A methionine lies on the face of a helix in this bacterial polymerase beta nucleotidyltransferase domain-containing protein. Its flexible, greasy side chain belongs to a nonpolar patch with charged residues around the edges, and a 67-residue minibinder is modelled against that surface. Nothing here has been measured: every structure and every outcome is a prediction.

The target sequence: MSRLPIEKVNQLVGLVKNILSSFPEVGFAYLYGSARSARKGQTGLPLPRDIDVAVYVKEGDPVRLELALQMEFHKLTGLPPEVLDVRSLNGAPLSVVIEIVMQGELLLCREMDAHAEFVEEVANKYRQLRGLIEVAYA

The starting binder: MDLKEKRKKFIEKYKDMDPEKVLEEVLKKLPPDSAKARLVKKFFKKYITPENYERLIFNFFELLVNN

Modelled complex:
Amino acid sequence: MSRLPIEKVNQLVGLVKNILSSFPEVGFAYLYGSARSARKGQTGLPLPRDIDVAVYVKEGDPVRLELALQMEFHKLTGLPPEVLDVRSLNGAPLSVVIEIVMQGELLLCREMDAHAEFVEEVANKYRQLRGLIEVAYA
Amino acid sequence: MDLKEKRKKFIEKYKDMDPEKVLEEVLKKLPPDSAKARLVKKFFKKYITPENYERLIFNFFELLVNN
């Protein structure tokens, strides 16, 4: 797949925000990965080939939601559906969730209190993990 | 035959079948390199486990009959 120039990244992220907002099953969502790094203005890194999005699923089947989002993206853009890569935050490994919450860009949030609780829980688990690592390597 | 009955027959036909053969049969129904074919391959690779199998073939059925 072709590299996406930053102007295209910004255009596609705007479209992805709109797509996410049309799916009520999405509680909140983050942009992460190389597209996030590009939007932060990091230099010296390759431009992204895709848009990575992590979603917190309020209800329903996460696999169905991921498939539906990628198909809707394809319908609206004509691009290969894998240019938008969606993963669920529900049940993702803790290390992945920590990276996304700490480094990602929040794209949509329908549930402010639930999102705040999620971030706090992730932060607490991160502090516990870091403390264990420091003790083991002390 | 209505959509619910077609879905039930599709799932019953494939749920106990070898997953790789199910993938092959689903892909035969789709144009090569189509958006649907690309997603079927990706989701099979990403989600194929014994506990997800019935849900996965249900999602493939929905993809084949919608749009």

That methionine is the target's M71. The binder meets it and its neighbours with its third and fourth helices. Each variant is made from the best binder so far, the working design, and compared with it.

## L63F

The binder's L63, on helix 4, rests against the target's M71. Can we order L63F without worrying about losing binding?

No, binding is predicted to drop. The variant finds no reliable position on the target. Phenylalanine keeps the site nonpolar, but its rigid ring may fit less well than leucine's branched tip.

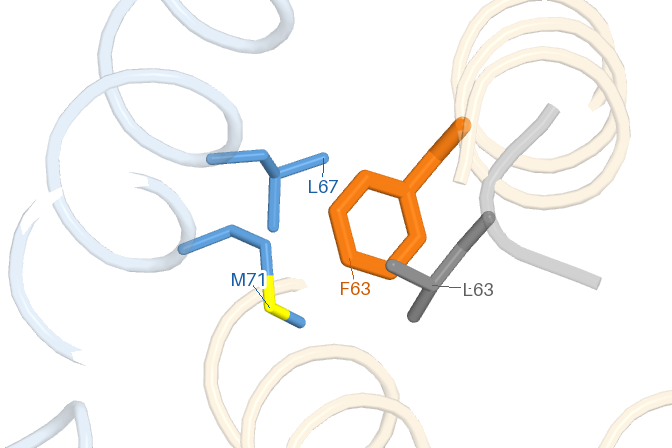
L63F near the target's L67 and M71, with the old side chain in gray, the new one in orange and target residues in blue. Dashes in these pictures mark polar contacts in a single prediction; a bond that most other predictions lack is treated as absent in the text.

## K46Y

On binder helix 3, K46 forms a salt bridge with the target's E66 and a hydrogen bond to the backbone of V86. What does K46Y do to complex formation?

Complex formation is predicted to be disfavoured, and the docking becomes uncertain. Tyrosine can donate a hydrogen bond, but it lacks the positive charge that probably suits this acidic spot.

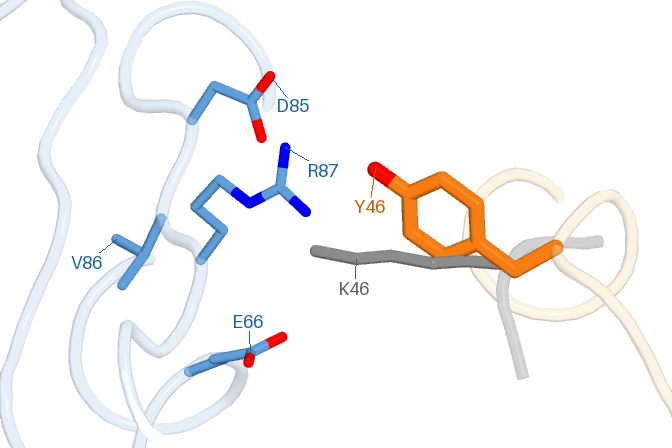
K46Y with the target's E66, D85, V86 and R87.

## L39F

The binder's L39 sits mid-interface on helix 3, touching the target's L67, Q70, M71 and P81. Does L39F make the binder less sticky?

Yes, it is predicted to be less sticky, with no dependable binding geometry. A side chain this enclosed may have little room for a ring.

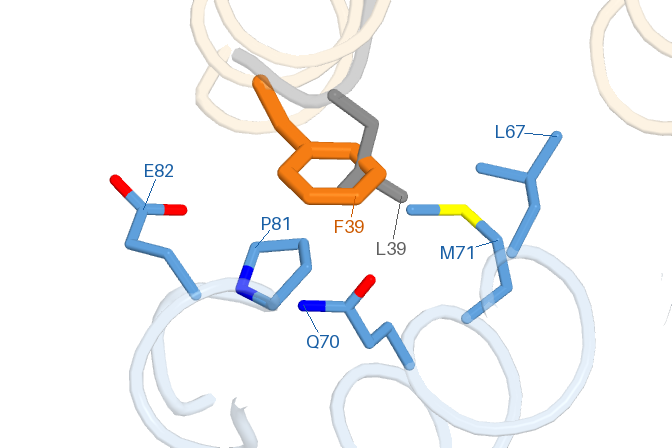
L39F among the target's L67, Q70, M71, P81 and E82.

## L39V

Valine is one carbon smaller than the binder leucine nestled among the target's L67, Q70, M71 and P81. Does L39V raise, lower or preserve binding?

It lowers predicted binding, and the model cannot settle on a complex. Valine may fall short of those neighbours, and its branching near the backbone is less comfortable in a helix.

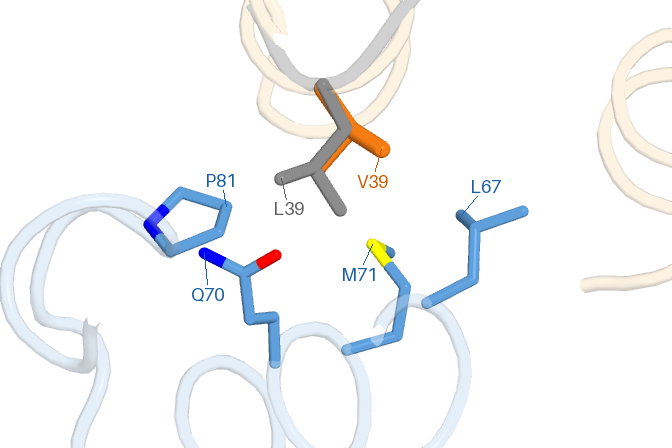
L39V with the target's L67, Q70, M71 and P81.

## R38K

R38, on binder helix 3, lies against the target's E82 and forms a salt bridge with it. Does R38K bind better or worse than the working design?

Worse, by prediction, and its placement is in doubt. The charge survives, so charge alone seems insufficient. Arginine's longer reach and broad, flat tip may be what engages the glutamate.

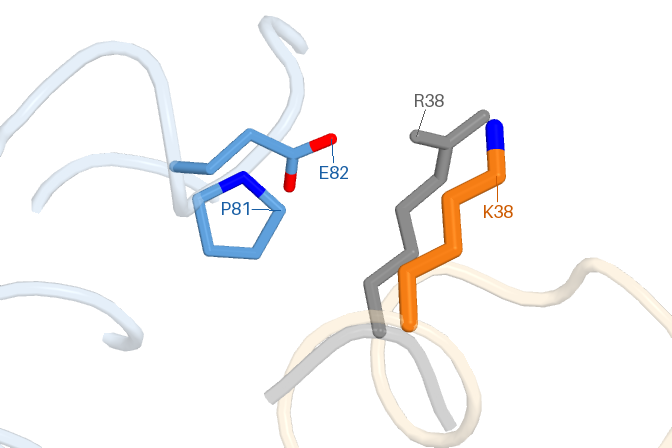
R38K beside the target's P81 and E82.

## A35S

The binder's small A35, on helix 3, tucks against the target's M71, H74 and P81. Is A35S safe to order without losing binding?

No, binding is expected to drop, and no convincing complex emerges. Serine adds only a hydroxyl, but burying one in largely nonpolar surroundings may cost more than it returns.

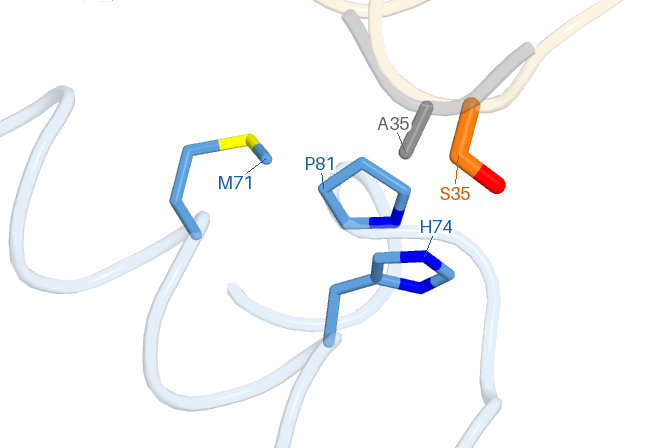
A35S against the target's M71, H74 and P81.

## R38N

R38N puts a short, neutral amide in place of the binder arginine that pairs with the target's E82. How does complex formation respond?

It is predicted to be disfavoured, leaving the binder's position unresolved. Asparagine has neither arginine's charge nor its length. Together with the lysine result, this suggests that E82 needs both.

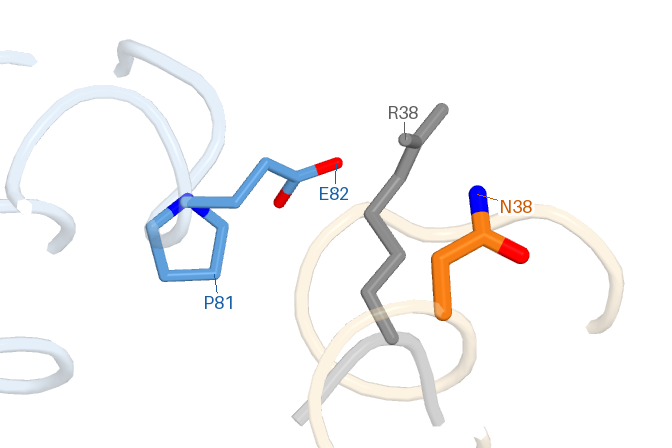
R38N, laid onto the earlier design's pose, with the target's P81 and E82.

## K36M

K36, on binder helix 3, leans on the target's M71. Does the binder become less sticky with K36M?

Yes, predicted stickiness falls, and there is no trustworthy arrangement to inspect. Methionine looks like a natural partner for another methionine, so the original contact does not explain the loss. Lysine's charge may matter to the binder in some other way.

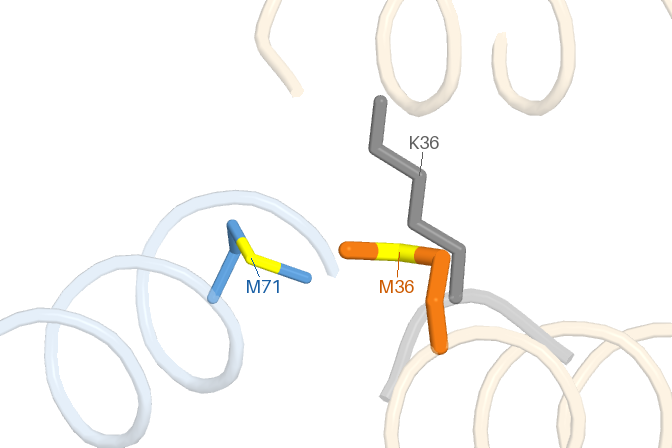
K36M next to the target's M71.

## F43W

The ring of the binder's F43, on helix 3, covers the target's V63, E66 and L67. Does F43W raise, lower or preserve binding?

It lowers binding in the prediction, and the variant fails to dock convincingly. Tryptophan offers more surface, but its double ring may be too wide for the space.

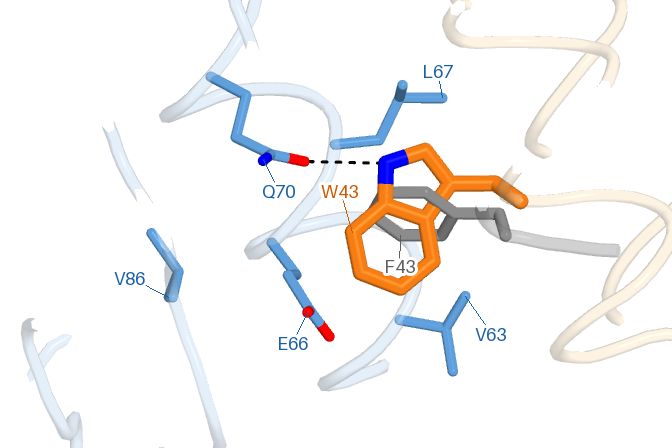
F43W with the target's V63, E66, L67, Q70 and V86.

## F58R

F58, on binder helix 4, makes no lasting contact with the target. Does F58R leave binding better or worse than in the working design?

Far better, according to the prediction. R58 forms a salt bridge with D61 in a target loop, and the binder's R55 gains a contact with the target's V63. D61 already engages the binder's R55 and N59, so another positive charge plausibly secures this end of the interface. Removing the phenylalanine could contribute too. F58R is carried forward into the working design.

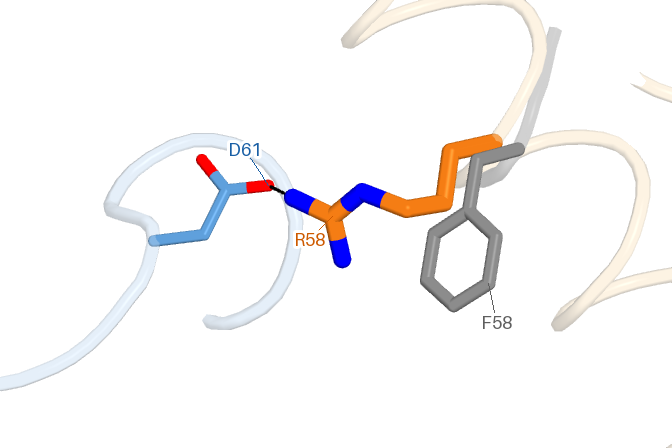
F58R near the target's D61.

## D18E

D18 sits in a binder loop with no steady hold on the target. Can we order D18E without worrying about binding?

Yes, predicted binding holds about steady. E18 also stays clear of the target, and the same charge on a slightly longer side chain probably changes little. The working design keeps D18.

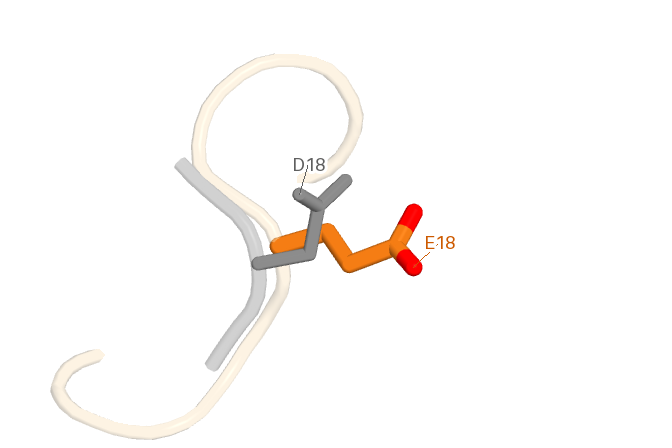
D18E, with no target residue close enough to be drawn.

## L39M

L39M offers a flexible, unbranched replacement for the binder leucine that meets the target's L67, Q70, M71 and P81. What happens to complex formation?

It is predicted to be disfavoured. M39 touches the same target residues, but the binder's K36 loses its contact with M71. Methionine may shift the local packing, a reminder that keeping the same neighbours does not guarantee the same fit.

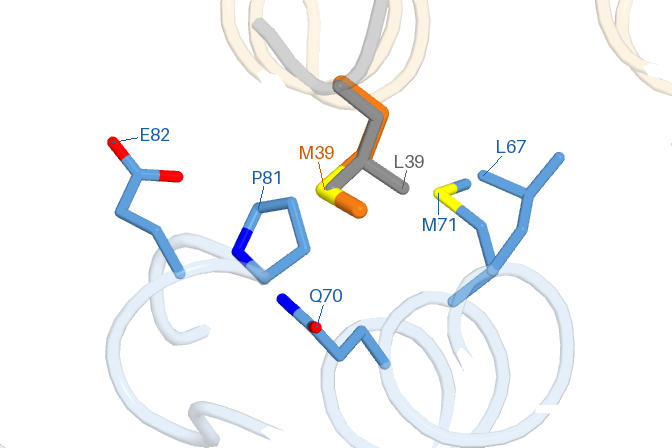
L39M among the target's L67, Q70, M71, P81 and E82.

## L63H

L63H places a polar ring where the binder's leucine touches the target's M71. Does the binder become less sticky?

Yes, it is predicted to be much less sticky, and its docking is unreliable. Both rings tried here lose ground, suggesting that leucine's shape matters. Histidine also gives up nonpolar character beside the methionine.

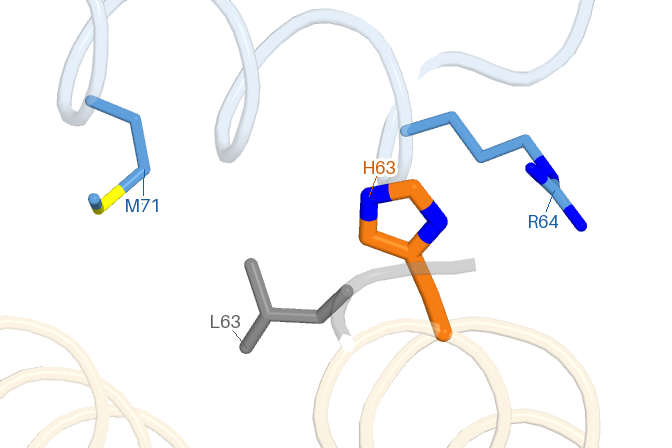
L63H near the target's R64 and M71.

## L39Q

Glutamine brings an amide to the binder's L39 site, amid the target's L67, Q70, M71 and P81. Does L39Q raise, lower or preserve binding?

It sharply lowers predicted binding, with no clear bound arrangement. The amide would probably have to shed water without finding enough hydrogen bonds in return.

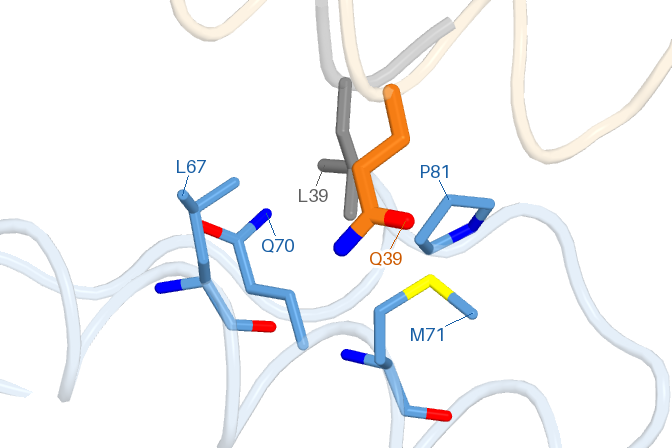
L39Q, laid onto the earlier design's pose, with the target's L67, Q70, M71 and P81.

## L39W

L39W puts the largest side chain where the binder's leucine contacts the target's L67, Q70, M71 and P81. Is binding better or worse than in the working design?

Far worse in the model, which cannot place the binder with any certainty. Crowding is the likely cause. With smaller, larger, more flexible and more polar replacements all losing, this position appears to need both leucine's shape and its greasiness.

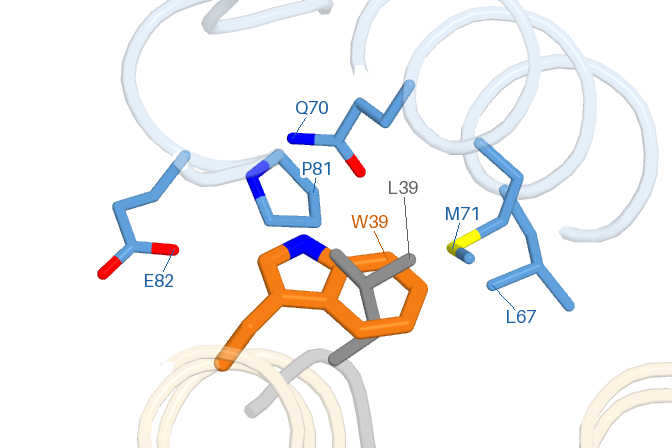
L39W among the target's L67, Q70, M71, P81 and E82.

## K46R

The binder's K46 pairs with the target's E66 and hydrogen bonds to the V86 backbone. Can we order K46R without fear of losing binding?

Yes, binding is predicted to improve. R46 keeps both interactions and adds a salt bridge with the target's D85. Nearby, the binder's K42 gains a hydrogen bond to the target's Q70, and F43 now touches Q70 too. Arginine's wide charged tip can probably serve more partners at once than lysine's. K46R joins F58R in the working design.

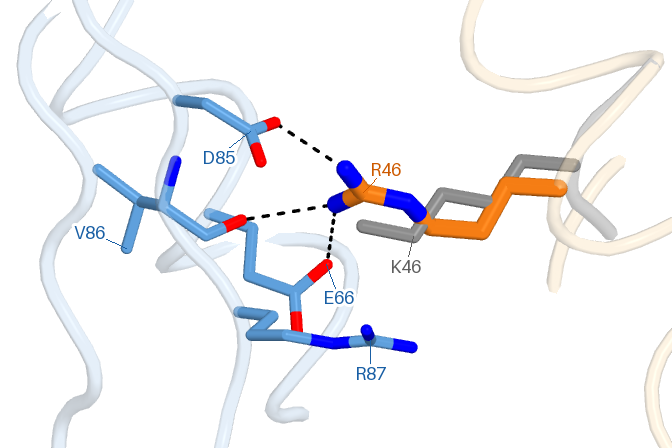
K46R with the target's E66, D85, V86 and R87.

## R46F

The binder's R46 now links the target's E66, D85 and V86 backbone. What does R46F do to complex formation?

It is predicted to be strongly disfavoured. F46 makes no consistent contact with the target. Phenylalanine can form neither the salt bridges nor the hydrogen bond, and the tyrosine result also points to a need for positive charge here.

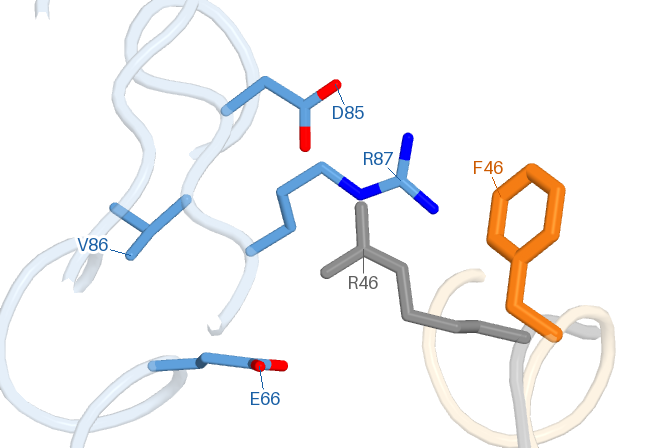
R46F with the target's E66, D85, V86 and R87.

## Y53Q

Y53, on binder helix 4, has no regular contact with the target. Does Y53Q make the binder less sticky?

No, it is predicted to become stickier. Q53 does not engage the target either, while the binder's R46 loses its salt bridge with E66 and R55 loses its contact with V63. These contacts do not explain the gain, which may arise within the binder itself. Y53Q is carried forward.

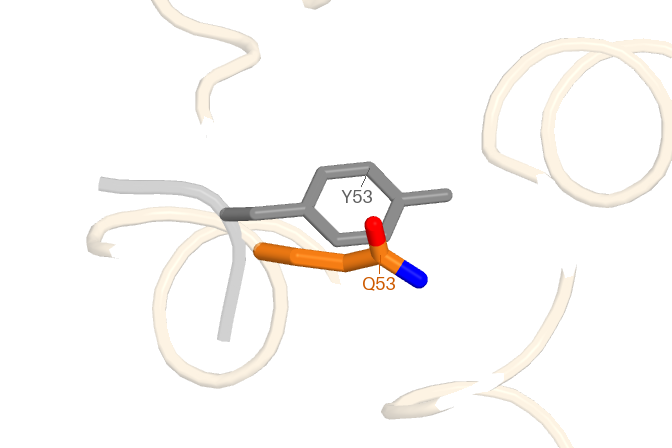
Y53Q, with no target residue close enough to be drawn.

## What this target wants

The best design overall combines F58R, K46R and Y53Q. Its modelled interface is confident, and it is predicted to bind far better than the starting binder.

Its sequence: MDLKEKRKKFIEKYKDMDPEKVLEEVLKKLPPDSAKARLVKKFFKRYITPENQERLIRNFFELLVNN

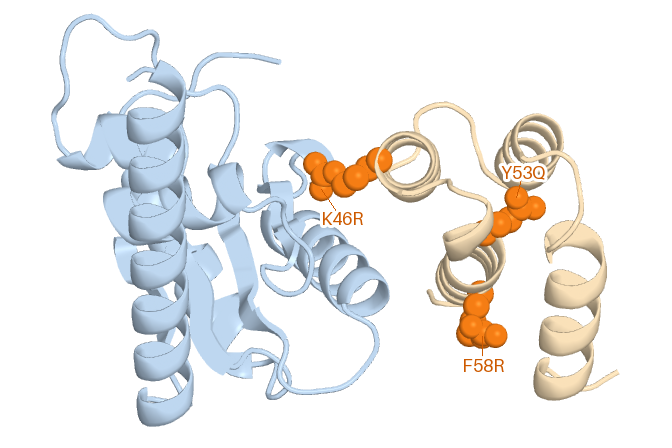
The whole final complex, with the target in pale blue, the binder in pale orange and side chains that differ from the start as orange spheres.

At the centre, the predictions favour closely fitted nonpolar side chains on the binder: alanine at 35 against the target's M71, H74 and P81, leucine at 39 among L67, Q70, M71 and P81, phenylalanine at 43 over V63 and L67, and leucine at 63 on M71. Lysine at 36, also on M71, fares better than methionine.

Around the edge, they favour long, positive side chains facing the target's acids. The binder's R38 pairs with E82, K42 and R46 with D85, and R55 with D61. The binder's Y47 and N59 add hydrogen bonds to E66 and D61, though these two, K42 and R55 go untested. Arginine outperforms lysine at both 38 and 46, even though R46 ends up close to the target's positive R87.

Arginine at 58 gives the largest predicted gain, although its salt bridge with D61 is not a steady feature of the final model. Glutamine at 53 helps without touching the target.

The predictions argue against extra bulk or polar groups in the nonpolar centre, any of the tested replacements for the binder's L39, a shorter side chain at 38, and an uncharged ring at 46.